Scientist: The target is a DUF3572 domain-containing protein from Hyphomicrobiales: MQSFGNRRFPGKNDPSRERAETLAIEALGYIAGDAKALERFMSLSGLQPDNLRAAAAEPGFLAGVLDFLASDETLLLAFTANAGRNPGEVERARLALAPAGEAI

The starting binder is a nanobody: EVQLLESGGGEVQPGGSLRLSCAASGFISEFDVMSWYRQAPGKQREWVSTIILGVITIYAESVKGRFTISRDNAKNTLYLQMSSLRAEDTAVYYCAKLLNSANARRPSDDNAYWGQGTLVTVKP

Folding the sequences together gives this model.
């Protein structure tokens, strides 16, 4: 049983996916600069200094950053205001990075 | 408080390589966001590359595939390996530790500790 909740992306050179990855990296940089947010992100994501390299190499890591950001409305609004970004860009980026075509 | 000191700049022929170093005198945790910027004569300072959490790297399109940012946490040092250098890469290169801004592409003086810069000249 297959479900397509989001657009399929043909590869890593897709400009829409590349823009979404860039936004996720900006969001990660914002989180890393806020000690309370970083602590929560690391805790909820199971991240520790000794597993960061492996975690960052996983295909879903950047999507997970955006999911964390979206789950905290205060942080989301602070990030987008600070970065000069529209909150809707974060939702579009989440959709662009979401795993496509997987269903239980 | 952090002080940053760039080194490794110099003159190089087109197609050549250089490795820039940025030594930190204060504590730099592996969670700090570090970046390289450059400023060519008569131009505004432009973003080159960022490393986040010590492992996630991004690059300006103009340098992607030619430059590599990395960190040696034991030496408290940030690196920029430059290859396939071109005349347009001539600039003063600065490293930075970002404080509290997500927008590495448009830093302000208030949002980072800055180094003094190191000159890279690619001869025409």
């Amino acid at each position: 049983m297959q479900s397509f909740g989001n657009r399929r992306f043909p590869g890593k050179n897709d400009p829409s996916r590349e823009r979404a990855e860039t936004l996720a990296i900006e969001a990660l940089g914002y989180i890393a600069g806020d000690a309370k947010a970083l602590e929560r992100f690391m805790s909820l994501s199971g991240l520790q200094p000794d597993n960061l390299r492996a975690a960052a190499a996983e295909p879903g890591f950047l999507a997970g950053v955006l999911d964390f950001l979206a789950s905290d409305e205060t942080l989301l609004l602070a990030f987008t205001a600070n970065a000069g970004r529209n909150p809707g860009e974060v939702e579009r980026a989440r959709l662009a990075l979401a795993p496509a075509g997987e269903a239980i | 408080e952090v002080q940053l000191l760039e080194s490794g700049g110099g003159e190089v022929q087109p197609g050549g390589s250089l490795r820039l170093s940025c030594a930190a005198s204060g504590f730099i945790s592996e969670f700090d966001v570090m970046s390289w910027y450059r400023q060519a004569p008569g131009k505004q300072r432009e973003w080159v590359s960022t490393i986040i959490l010590g492992v996630i790297t991004i690059y300006a399109e103009s340098v992607k595939g030619r430059f590599t940012i990395s960190r040696d946490n034991a030496k408290n040092t940030l690196y920029l390996q430059m290859s396939s250098l071109r005349a347009e890469d001539t600039a003063v290169y600065y490293c930075a530790k970002l404080l509290n801004s997500a927008n590495a592409r448009r830093p302000s003086d208030d949002n980072a500790y800055w180094g003094q810069g190191t000159l890279v000249t690619v001869k025409p």

How does it sit?

Colleague: Numbered sequentially, without an antibody scheme, its CDR2 residues I52, L53, V55, I56 and I58 cover a largely hydrophobic helical surface including target I25, L28, L52, A56 and F61. In CDR1, F31 meets target L38 and M42, while CDR3's R105 touches target T22. All structures and binding outcomes here are computed, not measured.

Scientist: The first mutant combines G54→E and I58→K. Binder G54 has no steady contact, and I58 touches target I25. Would it be preferred over the starting design?

Colleague: Yes, it is predicted to bind far better and becomes the template, the design that further replacements build on. The pose shifts, with E54 forming a salt bridge to target R53, and K58 to target E18 and E21. Complementary charges probably help, though this pairing cannot separate their contributions.

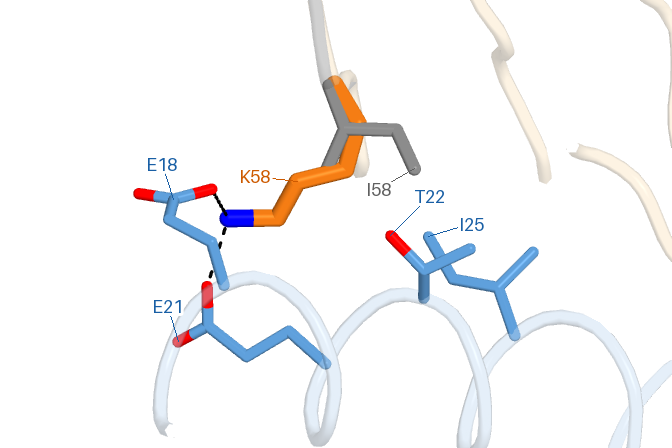
I58→K near target E18, E21, T22 and I25, with the old binder overlaid on the new pose, the old side chain gray, the new orange and target residues blue. These views use one predicted model apiece and draw its polar contacts as dashes; the description keeps to bonds found in a majority of the models.

Scientist: Binder E30 grazes target L52, and S101 rests on target N82 and A83. Is E30→Y with S101→L favourable or unfavourable?

Colleague: Strongly unfavourable in the prediction. Y30 packs against target L52, while L101 moves to target E26 and G29. Binder V33 and I52 lose target I25, so disturbed packing may be responsible.

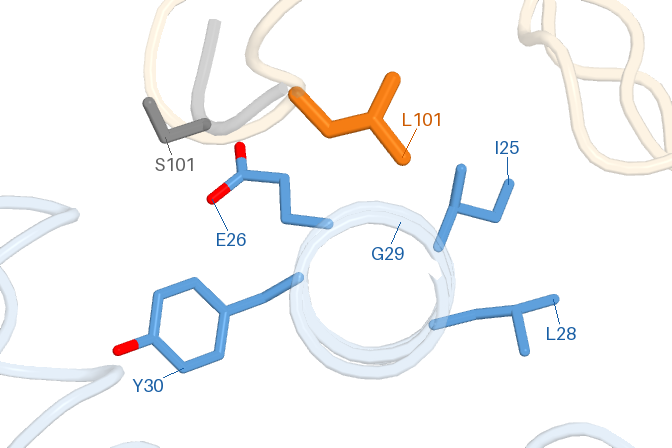
S101→L near target I25, E26, L28, G29 and Y30, with the binders overlaid.

Scientist: Does the nanobody bind better with S101→Y alone, replacing that serine beside target N82 and A83?

Colleague: No, predicted binding is worse. Y101 settles on target I25 and E26, apparently at the expense of binder V33 and I52, which again lose I25.

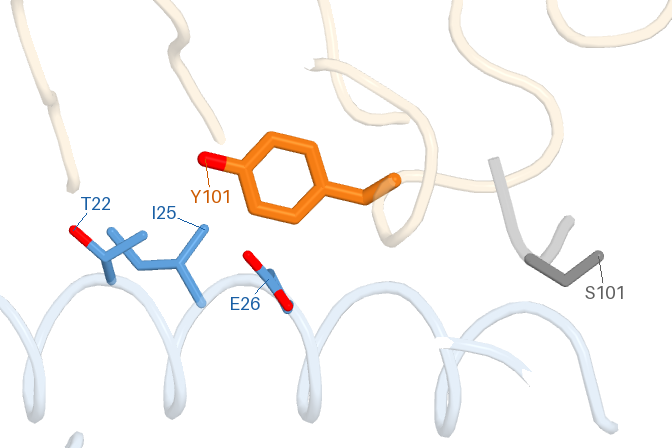
S101→Y near target T22, I25 and E26, with the binders overlaid.

Scientist: Binder L53 contacts target L28, L52, A56 and F61, and A104 touches target E26 and makes a backbone hydrogen bond to it. Can L53→V with A104→N be regarded as beneficial?

Colleague: No, it is predicted to be detrimental. V53 keeps only target A56, and N104 just brushes target T22 and E26, without the hydrogen bond. Either loss could matter.

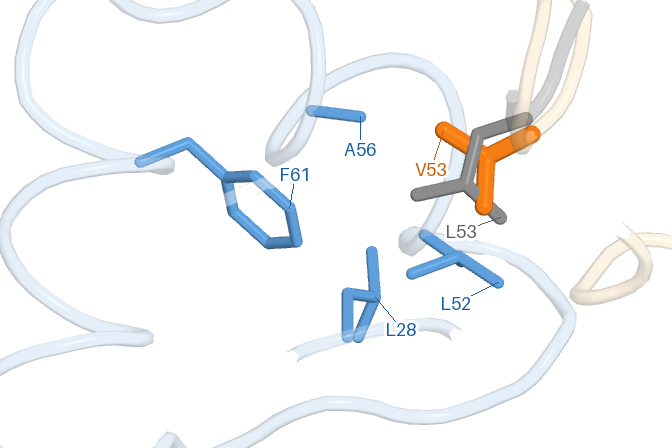
L53→V near target L28, L52, A56 and F61.

Scientist: Binder I56 lies against target I25, A56, F61 and L62. Does I56→A strengthen or weaken the complex?

Colleague: It greatly weakens the predicted complex, leaving no reliable pose. Alanine is probably too small to fill this hydrophobic patch.

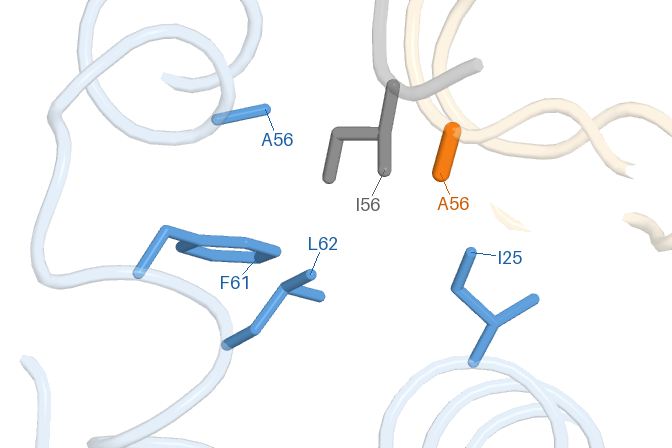
I56→A near target I25, A56, F61 and L62.

Scientist: Binder L53 sits among target L28, L52, A56 and F61, and N103 hydrogen-bonds to target R85. Would L53→Y with N103→K be preferred over the template?

Colleague: No, the template is expected to bind far better. The mutant cannot be placed with confidence. Tyrosine may crowd the site, or lysine may forfeit the hydrogen bond and repel the arginine.

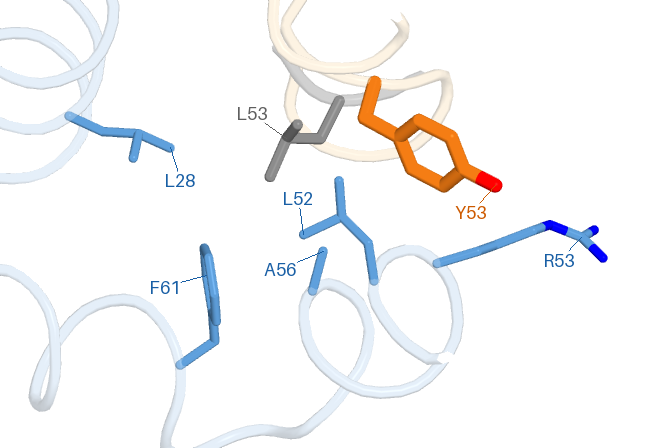
L53→Y near target L28, L52, R53, A56 and F61.

Scientist: Binder K58 pairs with target E18 and E21. Is K58→H favourable or unfavourable?

Colleague: Unfavourable, as modelled. H58 touches target E18, E21, T22 and I25 and hydrogen-bonds to E21 and T22, but both salt bridges disappear. Histidine is mostly uncharged, so charge seems more valuable here than extra contacts.

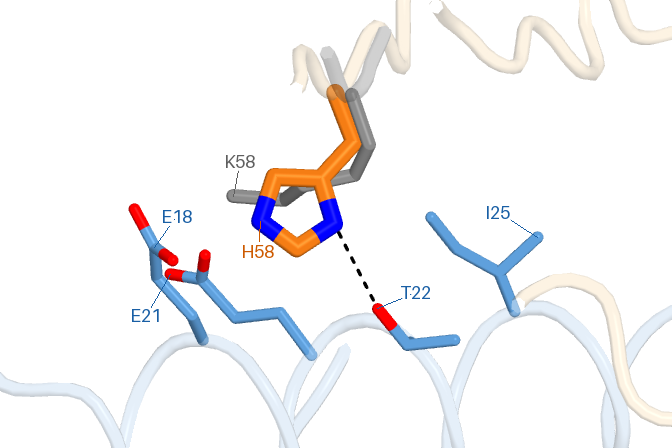
K58→H near target E18, E21, T22 and I25.

Scientist: Binder T50 hardly reaches target I25. Is binding better with T50→W?

Colleague: No, it is predicted to be far worse. W50 gains packing against target T22, I25 and E26, so the contacts alone don't explain the result.

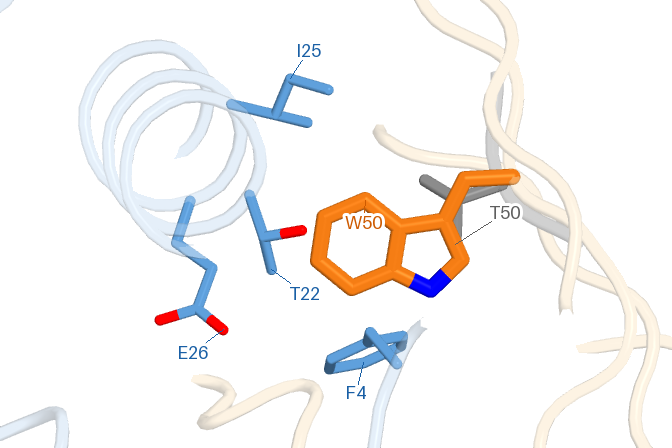
T50→W near target F4, T22, I25 and E26.

Scientist: Binder V33 touches target I25, and E54 pairs with target R53. Can V33→E with E54→D be considered beneficial?

Colleague: No, the computed effect is detrimental. Both new residues only skim those partners. Glutamate probably suits a hydrophobic neighbour poorly, and aspartate may be too short to hold the salt bridge.

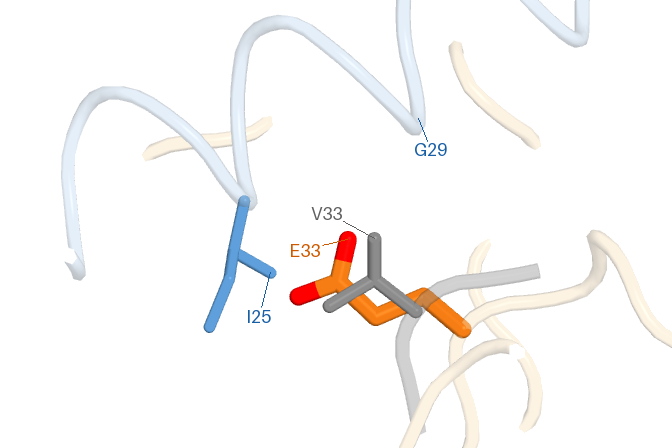
V33→E near target I25 and G29.

Scientist: Binder F31 nestles among target L28, A32, L38 and L52, while E54 bridges to target R53. Does F31→I with E54→Q strengthen or weaken the complex?

Colleague: It sharply weakens predicted binding, and no dependable pose emerges. The mutant gives up both an aromatic ring and a charge, and either could be costly.

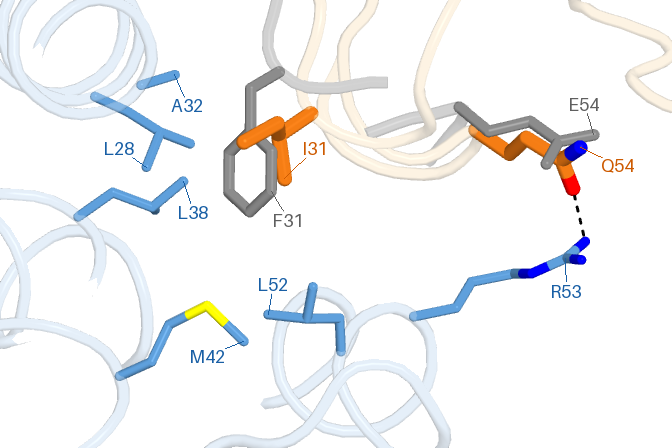
F31→I and E54→Q near target L28, A32, L38, M42, L52 and R53.

Scientist: Would F31→E, in that same hydrophobic pocket, be preferred over the template?

Colleague: No, the template binds far better in the prediction. The mutant's placement is uncertain, but burying a charge among leucines is a likely penalty.

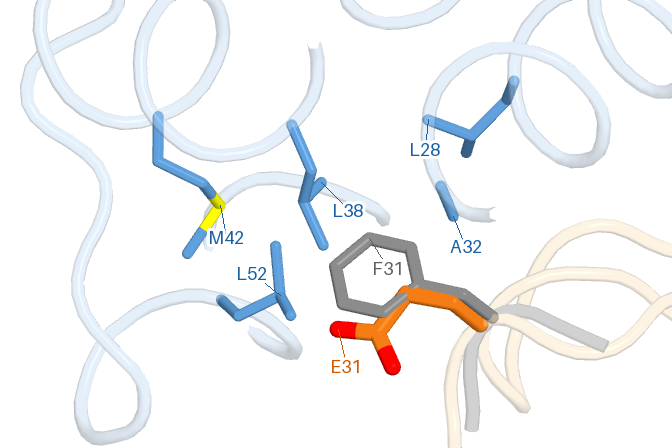
F31→E laid onto the template's pose, near target L28, A32, L38, M42 and L52.

Scientist: Binder F31 occupies that pocket, and N100 leans on target Y30. Is F31→Y with N100→L favourable or unfavourable?

Colleague: Highly unfavourable by prediction, with no trustworthy pose. The pocket may not accommodate tyrosine's hydroxyl, although L100 could equally be responsible.

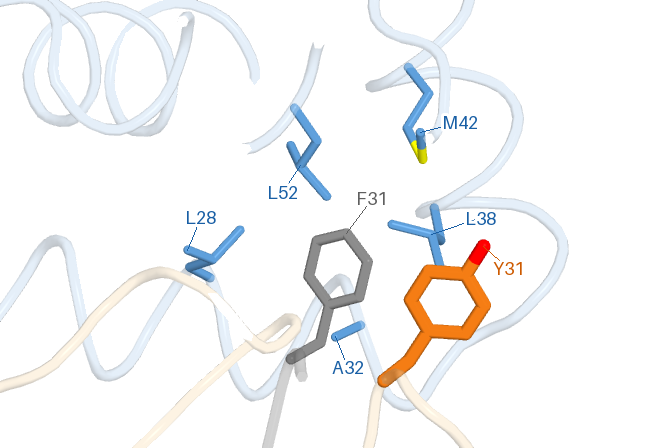
F31→Y near target L28, A32, L38, M42 and L52.

Scientist: Back at binder S101, against target N82 and A83, does S101→I give better binding?

Colleague: No, modelled binding is worse. I101 contacts target E26, G29, Y30 and F79, while binder N100 loses target Y30 and binder A104 loses its hydrogen bond. Like leucine and tyrosine, isoleucine leaves serine's partners, suggesting that bulk here displaces CDR3.

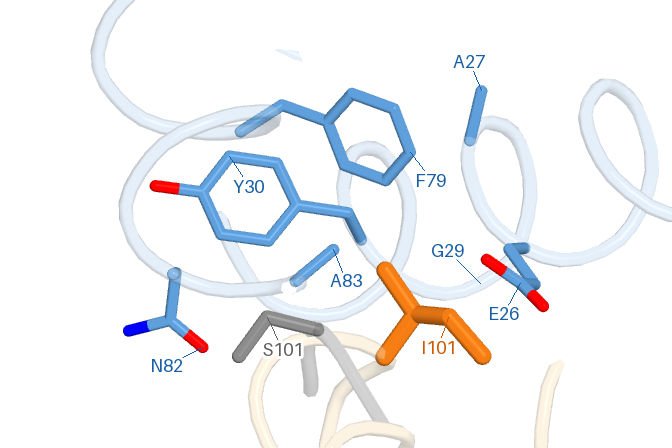
S101→I near target E26, G29, Y30, F79, N82 and A83.

Scientist: Binder L53 fits against target L28, L52, A56 and F61. Does L53→Q strengthen or weaken the complex?

Colleague: It is expected to weaken it greatly, and the pose becomes unreliable. A polar amide probably sheds water here without finding hydrogen-bond partners to compensate.

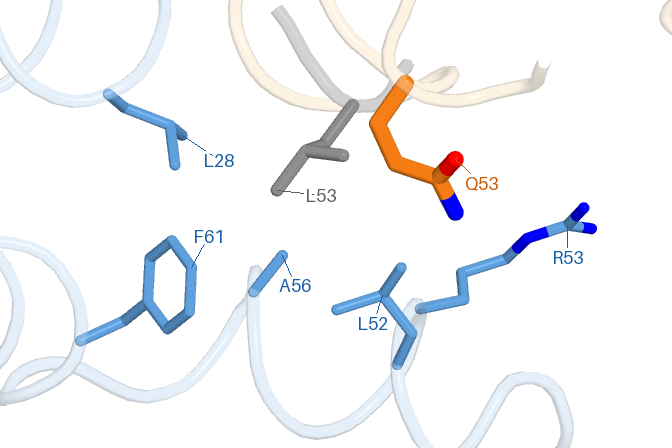
L53→Q near target L28, L52, R53, A56 and F61.

Scientist: Binder V33 rests on target I25. Would V33→I be preferred over the template?

Colleague: Yes, it is predicted to bind better and becomes the template. I33 keeps target I25 and adds G29, while binder R105 gains a hydrogen bond to target T22. The extra carbon plausibly fills space above the glycine, which has no side chain.

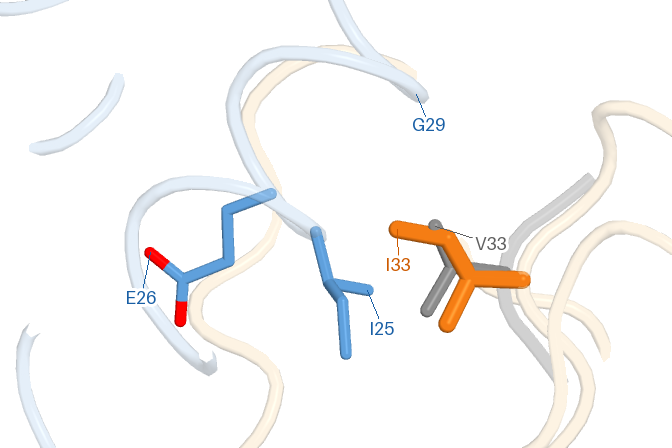
V33→I near target I25, E26 and G29.

Scientist: Binder I56 meets target I25, A56, F61 and L62. Is I56→F favourable or unfavourable?

Colleague: Very unfavourable, as computed. F56 keeps those partners and adds target L28, but the pose shifts. Binder F31 loses target L28 and A32, and binder I33 loses target I25, as though the ring pries CDR1 out of position.

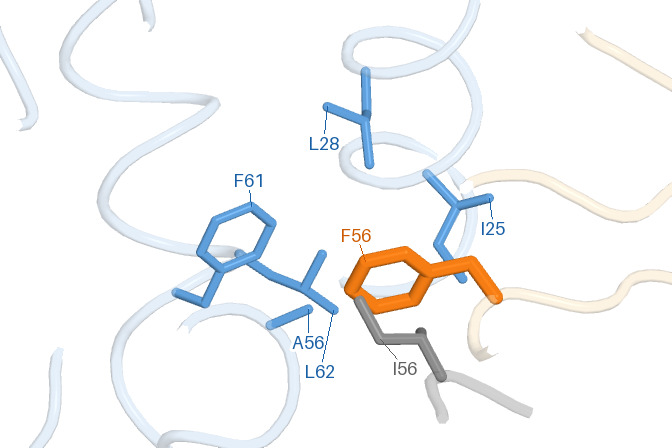
I56→F near target I25, L28, A56, F61 and L62.

Scientist: Binder E54 has its salt bridge to target R53. Is binding better with the reversion E54→G?

Colleague: No, it is predicted to be worse. G54 scarcely touches target R53, and although binder E30 now pairs with that arginine, it apparently cannot compensate. This supports a contribution from E54 itself.

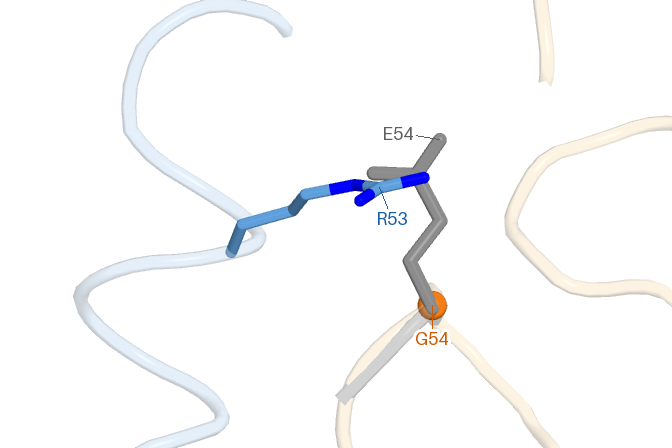
E54→G near target R53.

Scientist: Binder I33 spans target I25 and G29. Can I33→L be regarded as beneficial?

Colleague: No, the modelled effect is detrimental. L33 retains target I25 but loses G29. The two side chains are the same size, so where they branch probably matters.

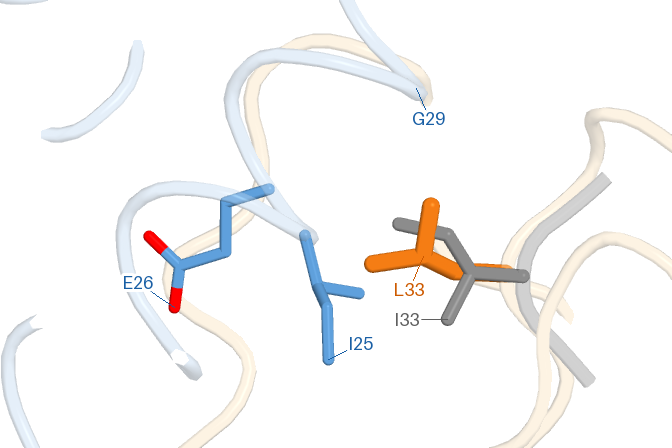
I33→L near target I25, E26 and G29.

Scientist: Binder A104 lies against target E26, with a backbone hydrogen bond to it. Does A104→I strengthen or weaken the complex?

Colleague: It strengthens the predicted complex and is kept. I104 preserves both interactions and also reaches target T22 and I25, probably adding packing without unseating the loop.

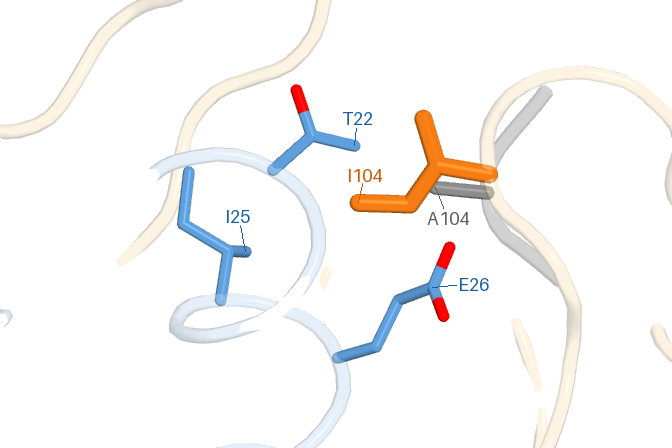
A104→I near target T22, I25 and E26.

Scientist: Which design is best overall?

Colleague: The one carrying V33→I, G54→E, I58→K and A104→I, which has a confidently modelled interface and is predicted to bind far better than the start: EVQLLESGGGEVQPGGSLRLSCAASGFISEFDIMSWYRQAPGKQREWVSTIILEVITKYAESVKGRFTISRDNAKNTLYLQMSSLRAEDTAVYYCAKLLNSANIRRPSDDNAYWGQGTLVTVKP

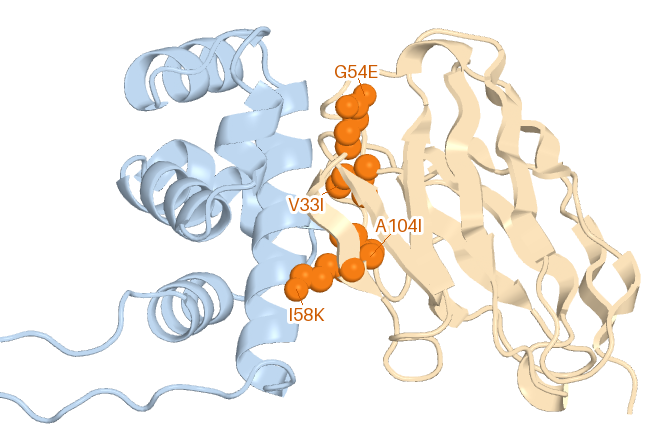
The final complex, with the target pale blue, the binder pale orange and side chains that differ from the start as orange spheres.

Scientist: What does this target want from a binder?

Colleague: The predictions favour a closely fitted hydrophobic core. Binder F31 supplies a ring to the pocket around target L28 and L38, while aliphatic L53 and I56 cover target A56 and F61. Isoleucines at binder 33, 52 and 104 surround target I25. At the edges, binder 54 is best as glutamate facing target R53, and binder 58 as lysine facing target E18 and E21. In CDR3, the predictions favour a small serine at 101 and an intact backbone hydrogen bond at 104.

They argue against charged or polar replacements in the core, shrinking or enlarging binder 56, tryptophan at 50 and bulk at 101. Added contacts do not guarantee better predicted binding, and they seem most useful when the existing packing and charge pairs survive.